Nanobody design against an HPt domain-containing protein

The target is an HPt domain-containing protein from a Rhodospirillaceae bacterium.

Target sequence: MAEKGQENGAYQLITPPNLLKAKVGKGGMGRIDPDLIKHAETVVDSLGNEFAETVSREILHVMELAMDLETDPAKAADIMKNIRRVAHDLRGQGATYGYDLISDVAECLFQYTDRLSSAAELNPEVLRAHADAMRAIIKNDVKGDGGVVGIDLVASLDALVLRMTG

Starting nanobody, numbered sequentially along the chain: QVQLVESGGGLVQAGGSLRLSCTASGRTSSIRFMAWFRQAPGKEREFLATVYWKNGTTYYMDSVKGRFTISRDKGKNTVYLQMDSLKPEDTAVYYCTAALRIGPSKQYWGQGTQVTVSS

A model of the two together, with the target as the first chain:
């Protein structure tokens, strides 16, 4: 029967790039006052929604910075400063809100910028890979370290950065 | 905070094998990954392979895949690089590197160990 150790605090197993975008259903109410359940779910959703909205805004920002970099490479130094600020902030916030995997992706992105010899080496595809990973984590509500698949996602980003900065 | 010491380098004939070791000391409980790079004279430093510390997931560059094997022993805080079917082109200084999950965003490097593959 269905995999149940994976009830949804863990994310789903299938893991090509962007598989974490797959929707993961949540459910499960017992026989309880519906308003009480709705209120409890609203509180949990509100906390997650605030951080998820923050991450979503920063994902869009990173994607825009990647596009700007392709359009006008002379902006690379300013773009690097913005990427470092985004990564620094998300690294701290992810840990605070129980999204360790977001913090891990943000740390990887920060280390990428820290290893470059100059802003001219900044690669928009690396920026997009990190943004895509964060989008997948948020859309699938992957909390904690995300289990085996989440750890593999971070490991693949670390490997990408090592390849691109070696 | 983290110190890395490589060993196992040396002179070997083409077709031979070597096993490099790198032991981490200091604040090793938050190691995120360890990796191997190499740098041949006059060339840029080249990433070879990495192992993610928590679950052992490995990645290899195509140039060494199938000939080199990275592995770890968490109990000894040691990463290994088993190098088989060595070629003169593998002659280089081999560097171990590590990054932490927690703490300063910093990558730590060893001093390197020389590998020389003779024809």
């Amino acid at each position: 029967m269905a995999e149940k150790g994976q009830e949804n605090g863990a994310y789903q197993l299938i893991t090509p790039p962007n598989l974490l975008k797959a929707k993961v259903g949540k459910g499960g109410m017992g026989r309880i006052d519906p308003d009480l359940i709705k209120h409890a779910e609203t509180v949990v959703d509100s906390l997650g929604n605030e951080f998820a909205e923050t991450v979503s805004r920063e994902i869009l920002h990173v994607m825009e910075l990647a596009m700007d970099l392709e359009t006008d490479p002379a902006k690379a130094a300013d773009i690097m400063k913005n990427i470092r600020r985004v990564a620094h902030d998300l690294r701290g916030q992810g840990a605070t809100y129980g999204y360790d995997l977001i913090s891990d992706v943000a740390e990887c992105l920060f280390q990428y910028t820290d290893r470059l010899s100059s802003a001219a080496e900044l690669n928009p595809e690396v920026l997009r890979a990190h943004a895509d990973a964060m989008r997948a984590i948020i859309k699938n509500d992957v909390k904690g370290d995300g289990g085996v698949v989440g750890i593999d996602l971070v490991a693949s980003l670390d490997a990408l950065v090592l390849r691109m900065t070696g | 905070q983290v110190q890395l010491v490589e060993s196992g380098g040396g002179l070997v004939q083409a077709g031979g094998s070597l096993r490099l070791s790198c032991t981490a000391s200091g604040r090793t409980s938050s190691i995120r990954f360890m990796a191997w790079f190499r740098q041949a004279p006059g060339k840029e430093r080249e990433f070879l392979a990495t192992v993610y510390w928590k679950n052992g997931t490995t990645y290899y560059m195509d140039s060494v895949k199938g000939r080199f094997t990275i592995s770890r022993d968490k109990g000894k805080n040691t990463v290994y690089l088993q190098m088989d079917s060595l070629k003169p082109e593998d002659t280089a200084v081999y560097y171990c590197t590590a990054a932490l999950r927690i703490g300063p965003s910093k990558q730590y490097w060893g001093q390197g160990t020389q590998v020389t593959v003779s024809s």

All structures and binding outcomes here are computed predictions, and none comes from an assay.

The first variant is R32Y+S105G. In the starting design, which is the initial template, CDR1 residue R32 forms salt bridges with target D104 and D158, hydrogen-bonds to the D104 backbone and packs against E107. S105, in CDR3, hydrogen-bonds to target R91 and E107 and rests on F110. The result is a large loss of predicted affinity. The model cannot place this variant reliably, so there are no new contacts to read, and the pairing hides which substitution is responsible.

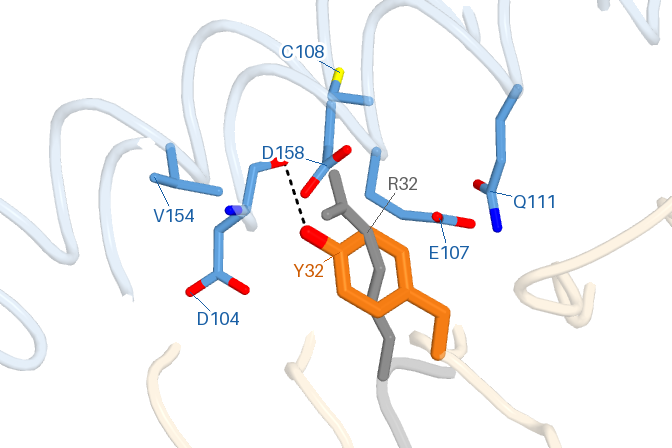
R32Y beside target D104, E107 and D158, with the old side chain in gray, the new one in orange and target residues in blue. In every panel, a dashed line is a polar contact in that particular model; a bond that most other predictions lack is treated as absent in the text.

S105G alone removes the hydroxyl that reaches target R91 and E107. Predicted binding deteriorates sharply versus the template, again without a dependable pose. Glycine probably costs the loop a polar anchor and makes it more flexible. This substitution could account for the previous result, leaving the effect of Y32 open.

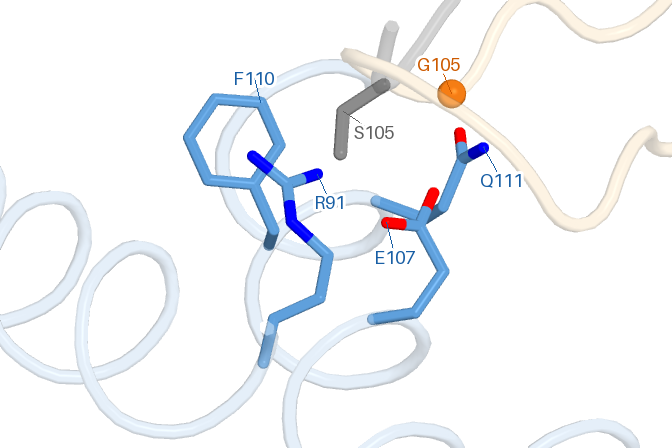
S105G with target R91, E107, F110 and Q111.

T58A+A99G trims two side chains: T58 in CDR2 has no lasting contact with the target, and A99 in CDR3 only grazes target Q111. The mutant should bind more avidly than the template, and it takes over that role. Neither new residue engages the target. Instead, binder Y52 gains a hydrogen bond to target D104 and binder S105 packs against Q111, while S105 gives up its bond to E107 and binder K54 leaves I151. The benefit appears indirect, perhaps through loop geometry, and cannot be assigned to either substitution.

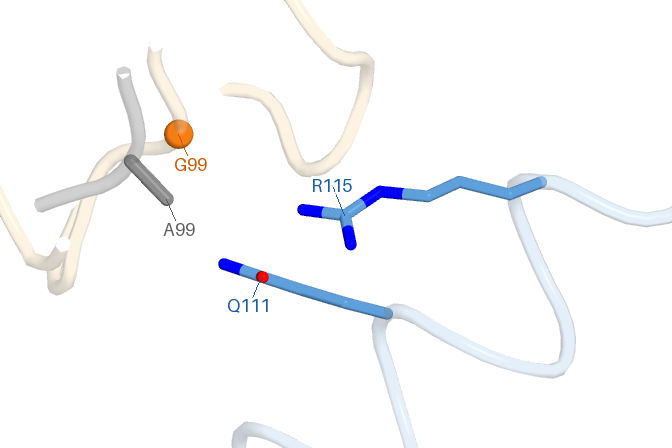
A99G near target Q111 and R115.

Y52F takes the hydroxyl off a CDR2 tyrosine that now hydrogen-bonds to target D104 and packs on V154. Predicted affinity falls, and the template stays. F52 lies against target I151, V154 and A155, but the bond to D104 is gone. The added hydrophobic contact seems a poor exchange for a polar group beside this acidic surface.

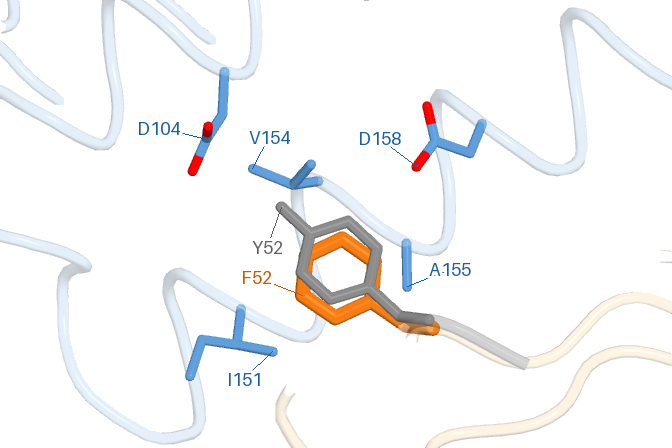
Y52F among target D104, I151, V154 and A155.

R32K+T57R alters CDR1 and CDR2 together. R32 pairs with target D104 and D158, bonds to the D104 backbone and packs on C108, while T57 rests on target A155. Modelled binding weakens versus the template. K32 keeps the backbone bond and the D158 salt bridge but loses the D104 salt bridge and the C108 contact, and R57 pairs with target D152. Lysine may cover this site less well than arginine, or R57 may be too bulky; the variant does not separate the two.

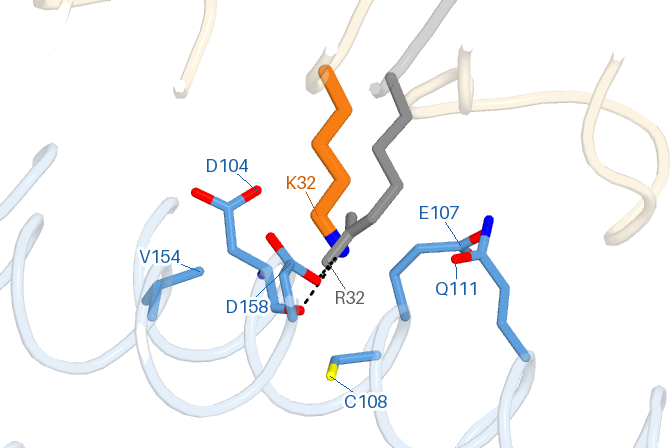
R32K with target D104, C108 and D158.

T50V+Y59F replaces hydroxyl-bearing CDR2 residues with nonpolar counterparts. T50 packs on target A159 and L162, and Y59 on A159. This mutant should bind far less avidly than the template. No trustworthy pose emerges. Since both old contacts are packing contacts, they do not explain the loss, although one or both hydroxyls may help hold the binder's own structure.

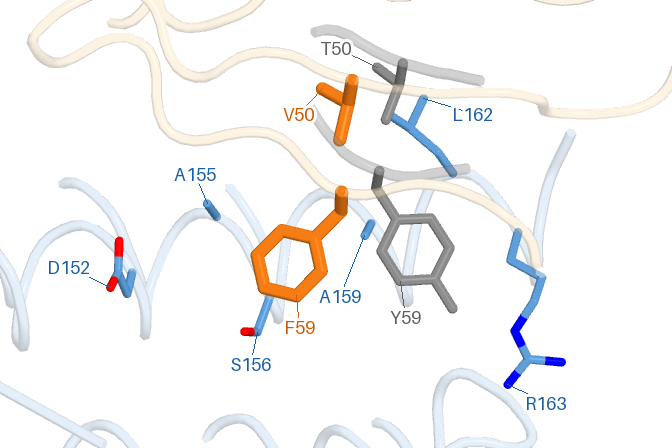
Y59F and T50V facing target A155, S156, A159 and L162.

Y52N exchanges the tyrosine that touches target D104 and V154 for a small amide. Predicted affinity rises, and the variant becomes the template. N52 makes no persistent target contact, so direct interactions do not account for the gain. Taken with Y52F, the result suggests that the ring is dispensable and that a compact polar residue lets the loop fit more easily.

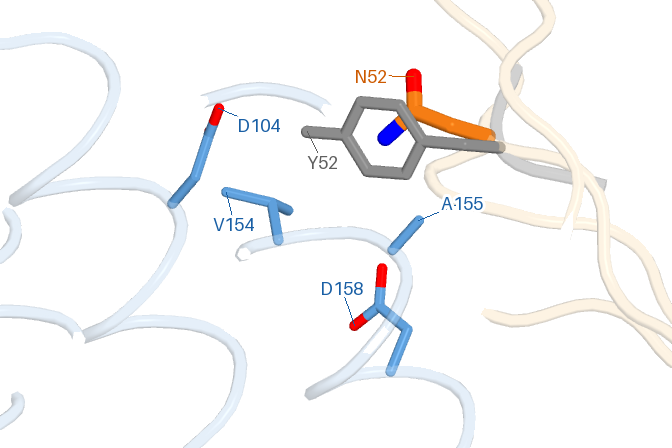
Y52N near target D104, V154, A155 and D158.

R32K now comes alone, in a template where R32 packs on target C108 and forms a salt bridge with D158. Computed binding deteriorates greatly. K32 retains the salt bridge but leaves C108, the nanobody shifts, and binder N55 loses its contact with target I151. Positive charge is evidently not enough here; the broad, flat end of arginine may supply packing that lysine cannot.

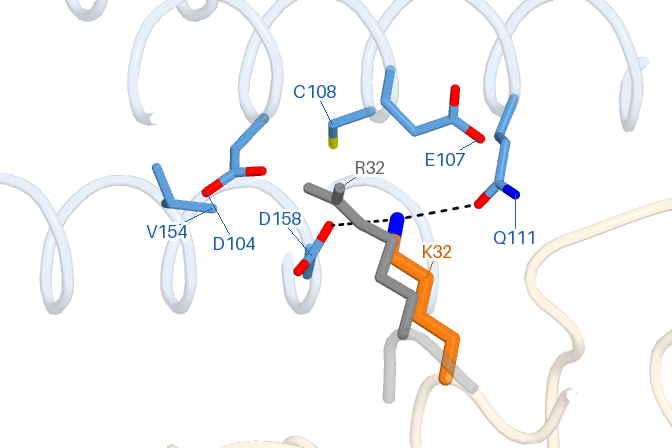
R32K beside target D104, C108 and D158.

K106E+Q107Y changes adjacent CDR3 residues. K106 has no regular partner on the target, whereas Q107 hydrogen-bonds to target R115 and packs against it. The mutant is expected to bind much less avidly than the template. The pose moves, E106 remains unengaged, and Y107 lies on target R115 and L162 without the hydrogen bond. The missing bond, the larger ring or the charge reversal could each contribute.

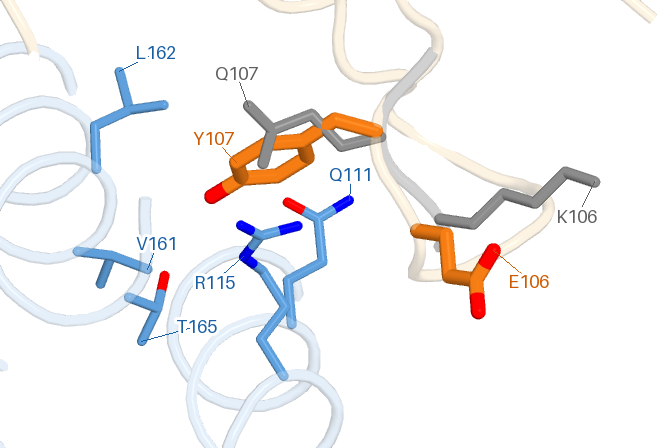
Q107Y and K106E with target R115, L162 and T165, the previous binder overlaid on the variant's pose.

S105T adds a methyl group to a serine that, in this template, packs on target Q111 and D114 and hydrogen-bonds to D114. Predicted affinity drops steeply. T105 keeps the packing but loses the hydrogen bond, possibly because branching turns the hydroxyl away. With glycine also disfavored, the position seems to need a small side chain with a well-placed hydroxyl.

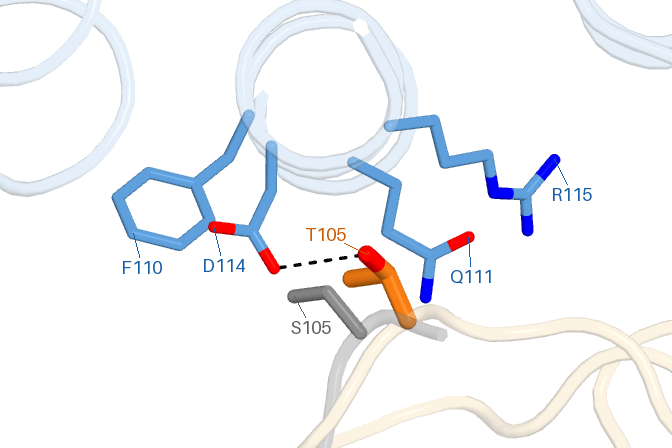
S105T against target Q111 and D114.

N52E puts a longer, charged side chain at a CDR2 position that currently makes no sustained target contact. Predicted binding is far weaker than the template's. The nanobody adopts a different pose, in which E52 merely brushes target A159. A likely cause is repulsion from target D104 and D158, which lie near this position in the template.

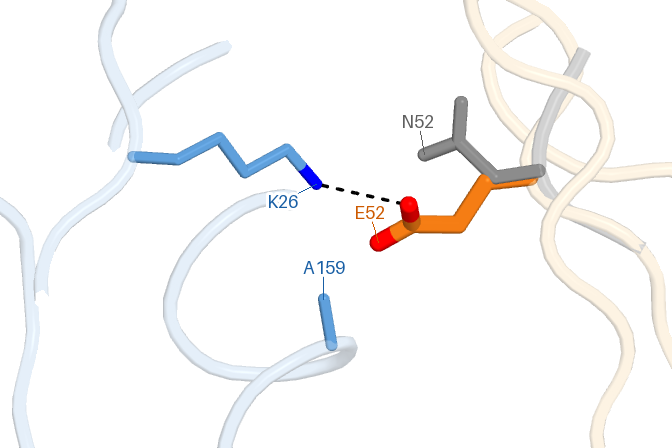
N52E with target K26 and A159, the previous binder overlaid on the variant's pose.

R32Y+Q107H replaces the arginine that contacts target C108 and D158 and the glutamine that bonds to target R115. The mutant should bind much less avidly than the template. The pose is displaced, and neither new residue holds a contact with the target. Giving up anchors in CDR1 and CDR3 at once may be too much, but their shares of the loss are unknown.

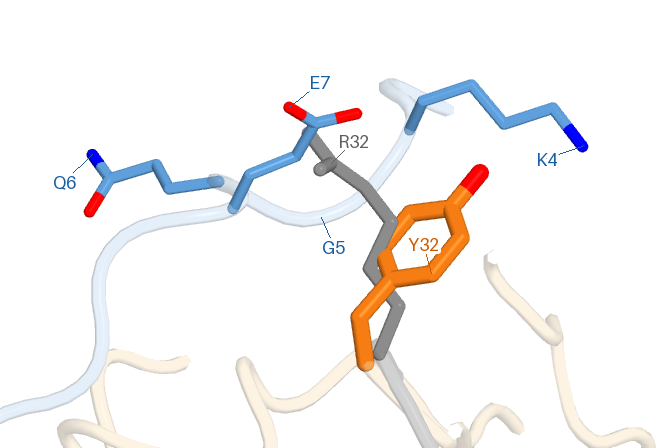
R32Y with target K4, G5, Q6 and E7, the previous binder overlaid on the variant's pose.

T57G removes the CDR2 side chain that rests on target A155. Predicted affinity increases, and this variant is the new template. G57 only skims target I151 and A155, but the nanobody repositions: binder R32 gains a salt bridge with target E107, binder K54 gains one with D104, and binder R101 packs on E107. Less bulk or a freer backbone probably lets these basic residues settle against the acidic patch.

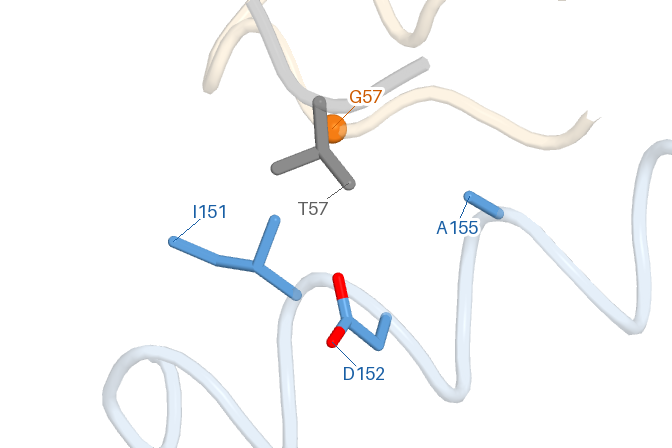
T57G beside target I151, D152 and A155.

I102D introduces an acid at a CDR3 position with no stable target contact. Modelled binding holds steady, and the template is kept. D102 sits close to the like-charged target E107. Binder R32 loses its contacts with target E107, C108 and the D104 backbone, and instead hydrogen-bonds to Q111 while approaching the positive R115. The favorable and unfavorable changes appear to cancel.

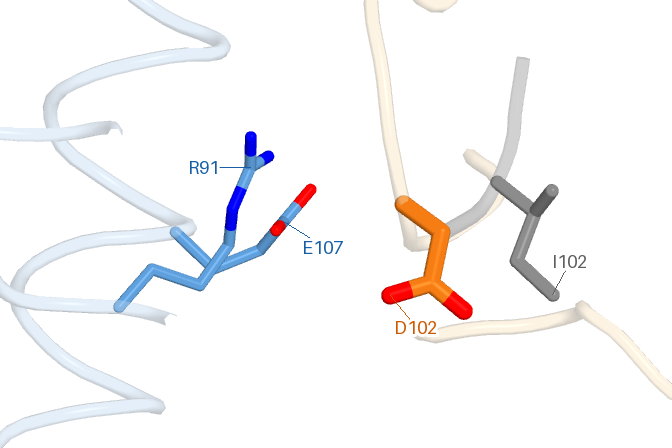
I102D near target R91 and E107.

R32Y+I102D combines that acid with tyrosine in CDR1. In the template, I102 is unengaged, and R32 pairs with target E107 and D158, packs on C108 and bonds to the D104 backbone. The mutant should bind more avidly, and it replaces the template. Y32 preserves the backbone bond, hydrogen-bonds to target D158 and packs across E107, C108, Q111 and D158. D102 now forms a salt bridge with target R91. Binder N52 and T97 gain hydrogen bonds to target D158 and R115, respectively, though binder R101 loses a salt bridge with E107.

Because I102D alone is neutral, the gain depends on Y32, whose ring plausibly fills the site without bringing a positive charge near target R115. Whether it also needs D102 is untested. Both earlier Y32 variants have different templates and a second substitution at binder position 105 or 107, which may explain their losses.

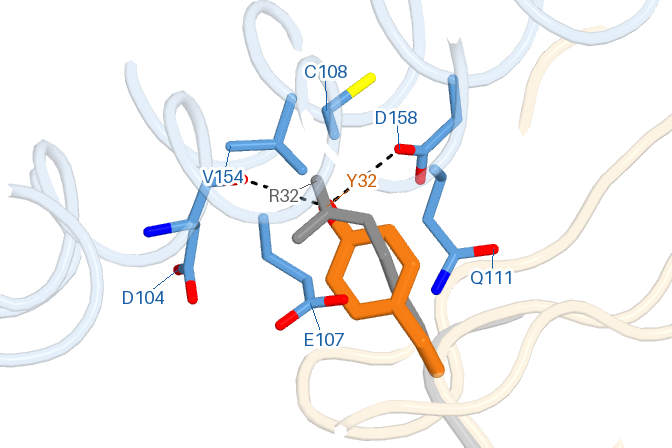
R32Y among target D104, E107, C108, Q111 and D158, the previous binder overlaid on the variant's pose.

G57S+S105G adds a side chain in CDR2 and removes one in CDR3. G57 lightly touches target I151 and A155, and S105 now hydrogen-bonds to target R84 and D114. Predicted affinity declines relative to the template. S57 makes only glancing contacts with target I151, D152 and A155, G105 loses the hydrogen bonds, and binder Y32 no longer packs on target C108. The loss agrees with the earlier serine substitutions, though S57 may share in it.

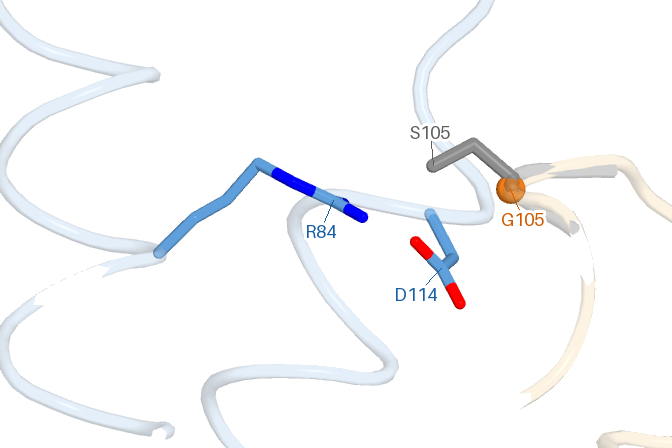
S105G with target R84 and D114.

L100E changes a CDR3 residue whose backbone hydrogen-bonds to target Q111. Computed binding deteriorates markedly versus the template. That bond survives, but others around it go: binder Y32 loses the target D104 backbone, binder F33 leaves D158, and binder T97 lets go of R115. Leucine may support the packing of the loops, or the added charge may disturb them near the target's acidic residues.

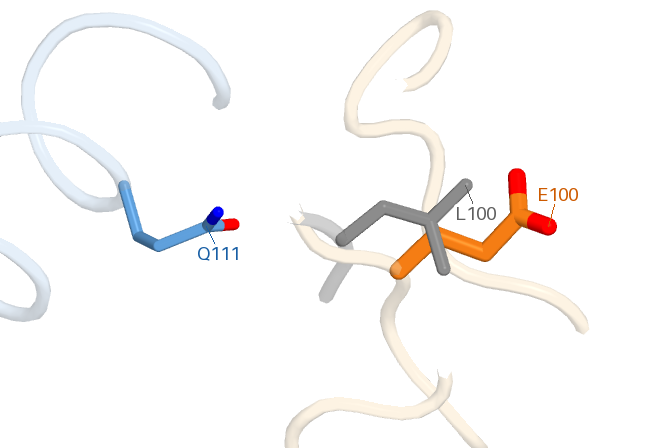
L100E next to target Q111.

The best design is the R32Y+I102D variant, which carries R32Y+Y52N+T57G+T58A+A99G+I102D relative to the start. Its predicted binding is far stronger than the starting nanobody's, and its interface is modelled with confidence.

Final sequence: QVQLVESGGGLVQAGGSLRLSCTASGRTSSIYFMAWFRQAPGKEREFLATVNWKNGGAYYMDSVKGRFTISRDKGKNTVYLQMDSLKPEDTAVYYCTAGLRDGPSKQYWGQGTQVTVSS

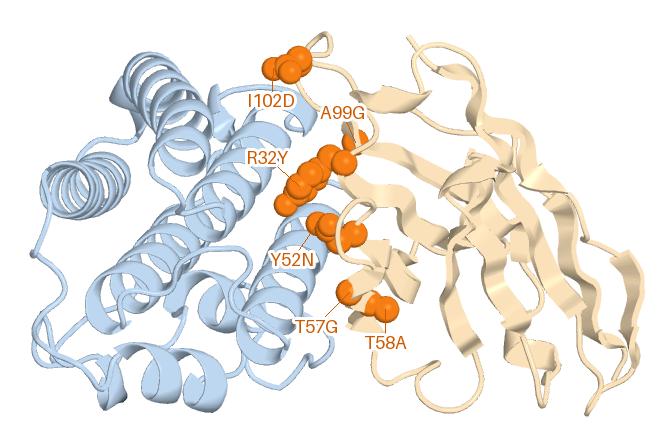
The whole final complex, with the target in pale blue, the binder in pale orange and the side chains that differ from the start as orange spheres.

For this target, the predictions favor a binder that joins a hydrophobic patch to a charged helical surface. Binder F33, A35, F37, F47 and T50 gather around target L162, with Y59 on A155, S156 and A159, and M61 on R163. Most of these are never varied, so their importance is inferred from structure. On the charged side, position 32 prefers a broad side chain that can both pack and hydrogen-bond between target D104, C108 and D158: tyrosine when accompanied by D102, or otherwise arginine. Binder K54 complements target D104, and D102 complements R91.

The models also favor serine at binder position 105 for target R84 and D114, glutamine at 107 for R115, leucine at 100, a small neutral amide at 52 and glycine at 57, with A58 and G99 retained as a pair. They argue against lysine at 32, phenylalanine at 52, glutamate at 52 or 100, glycine or threonine at 105, and removing the hydroxyls of T50 and Y59 together. Small residues that leave the loops room to settle tend to do well here, provided the polar anchors stay in place.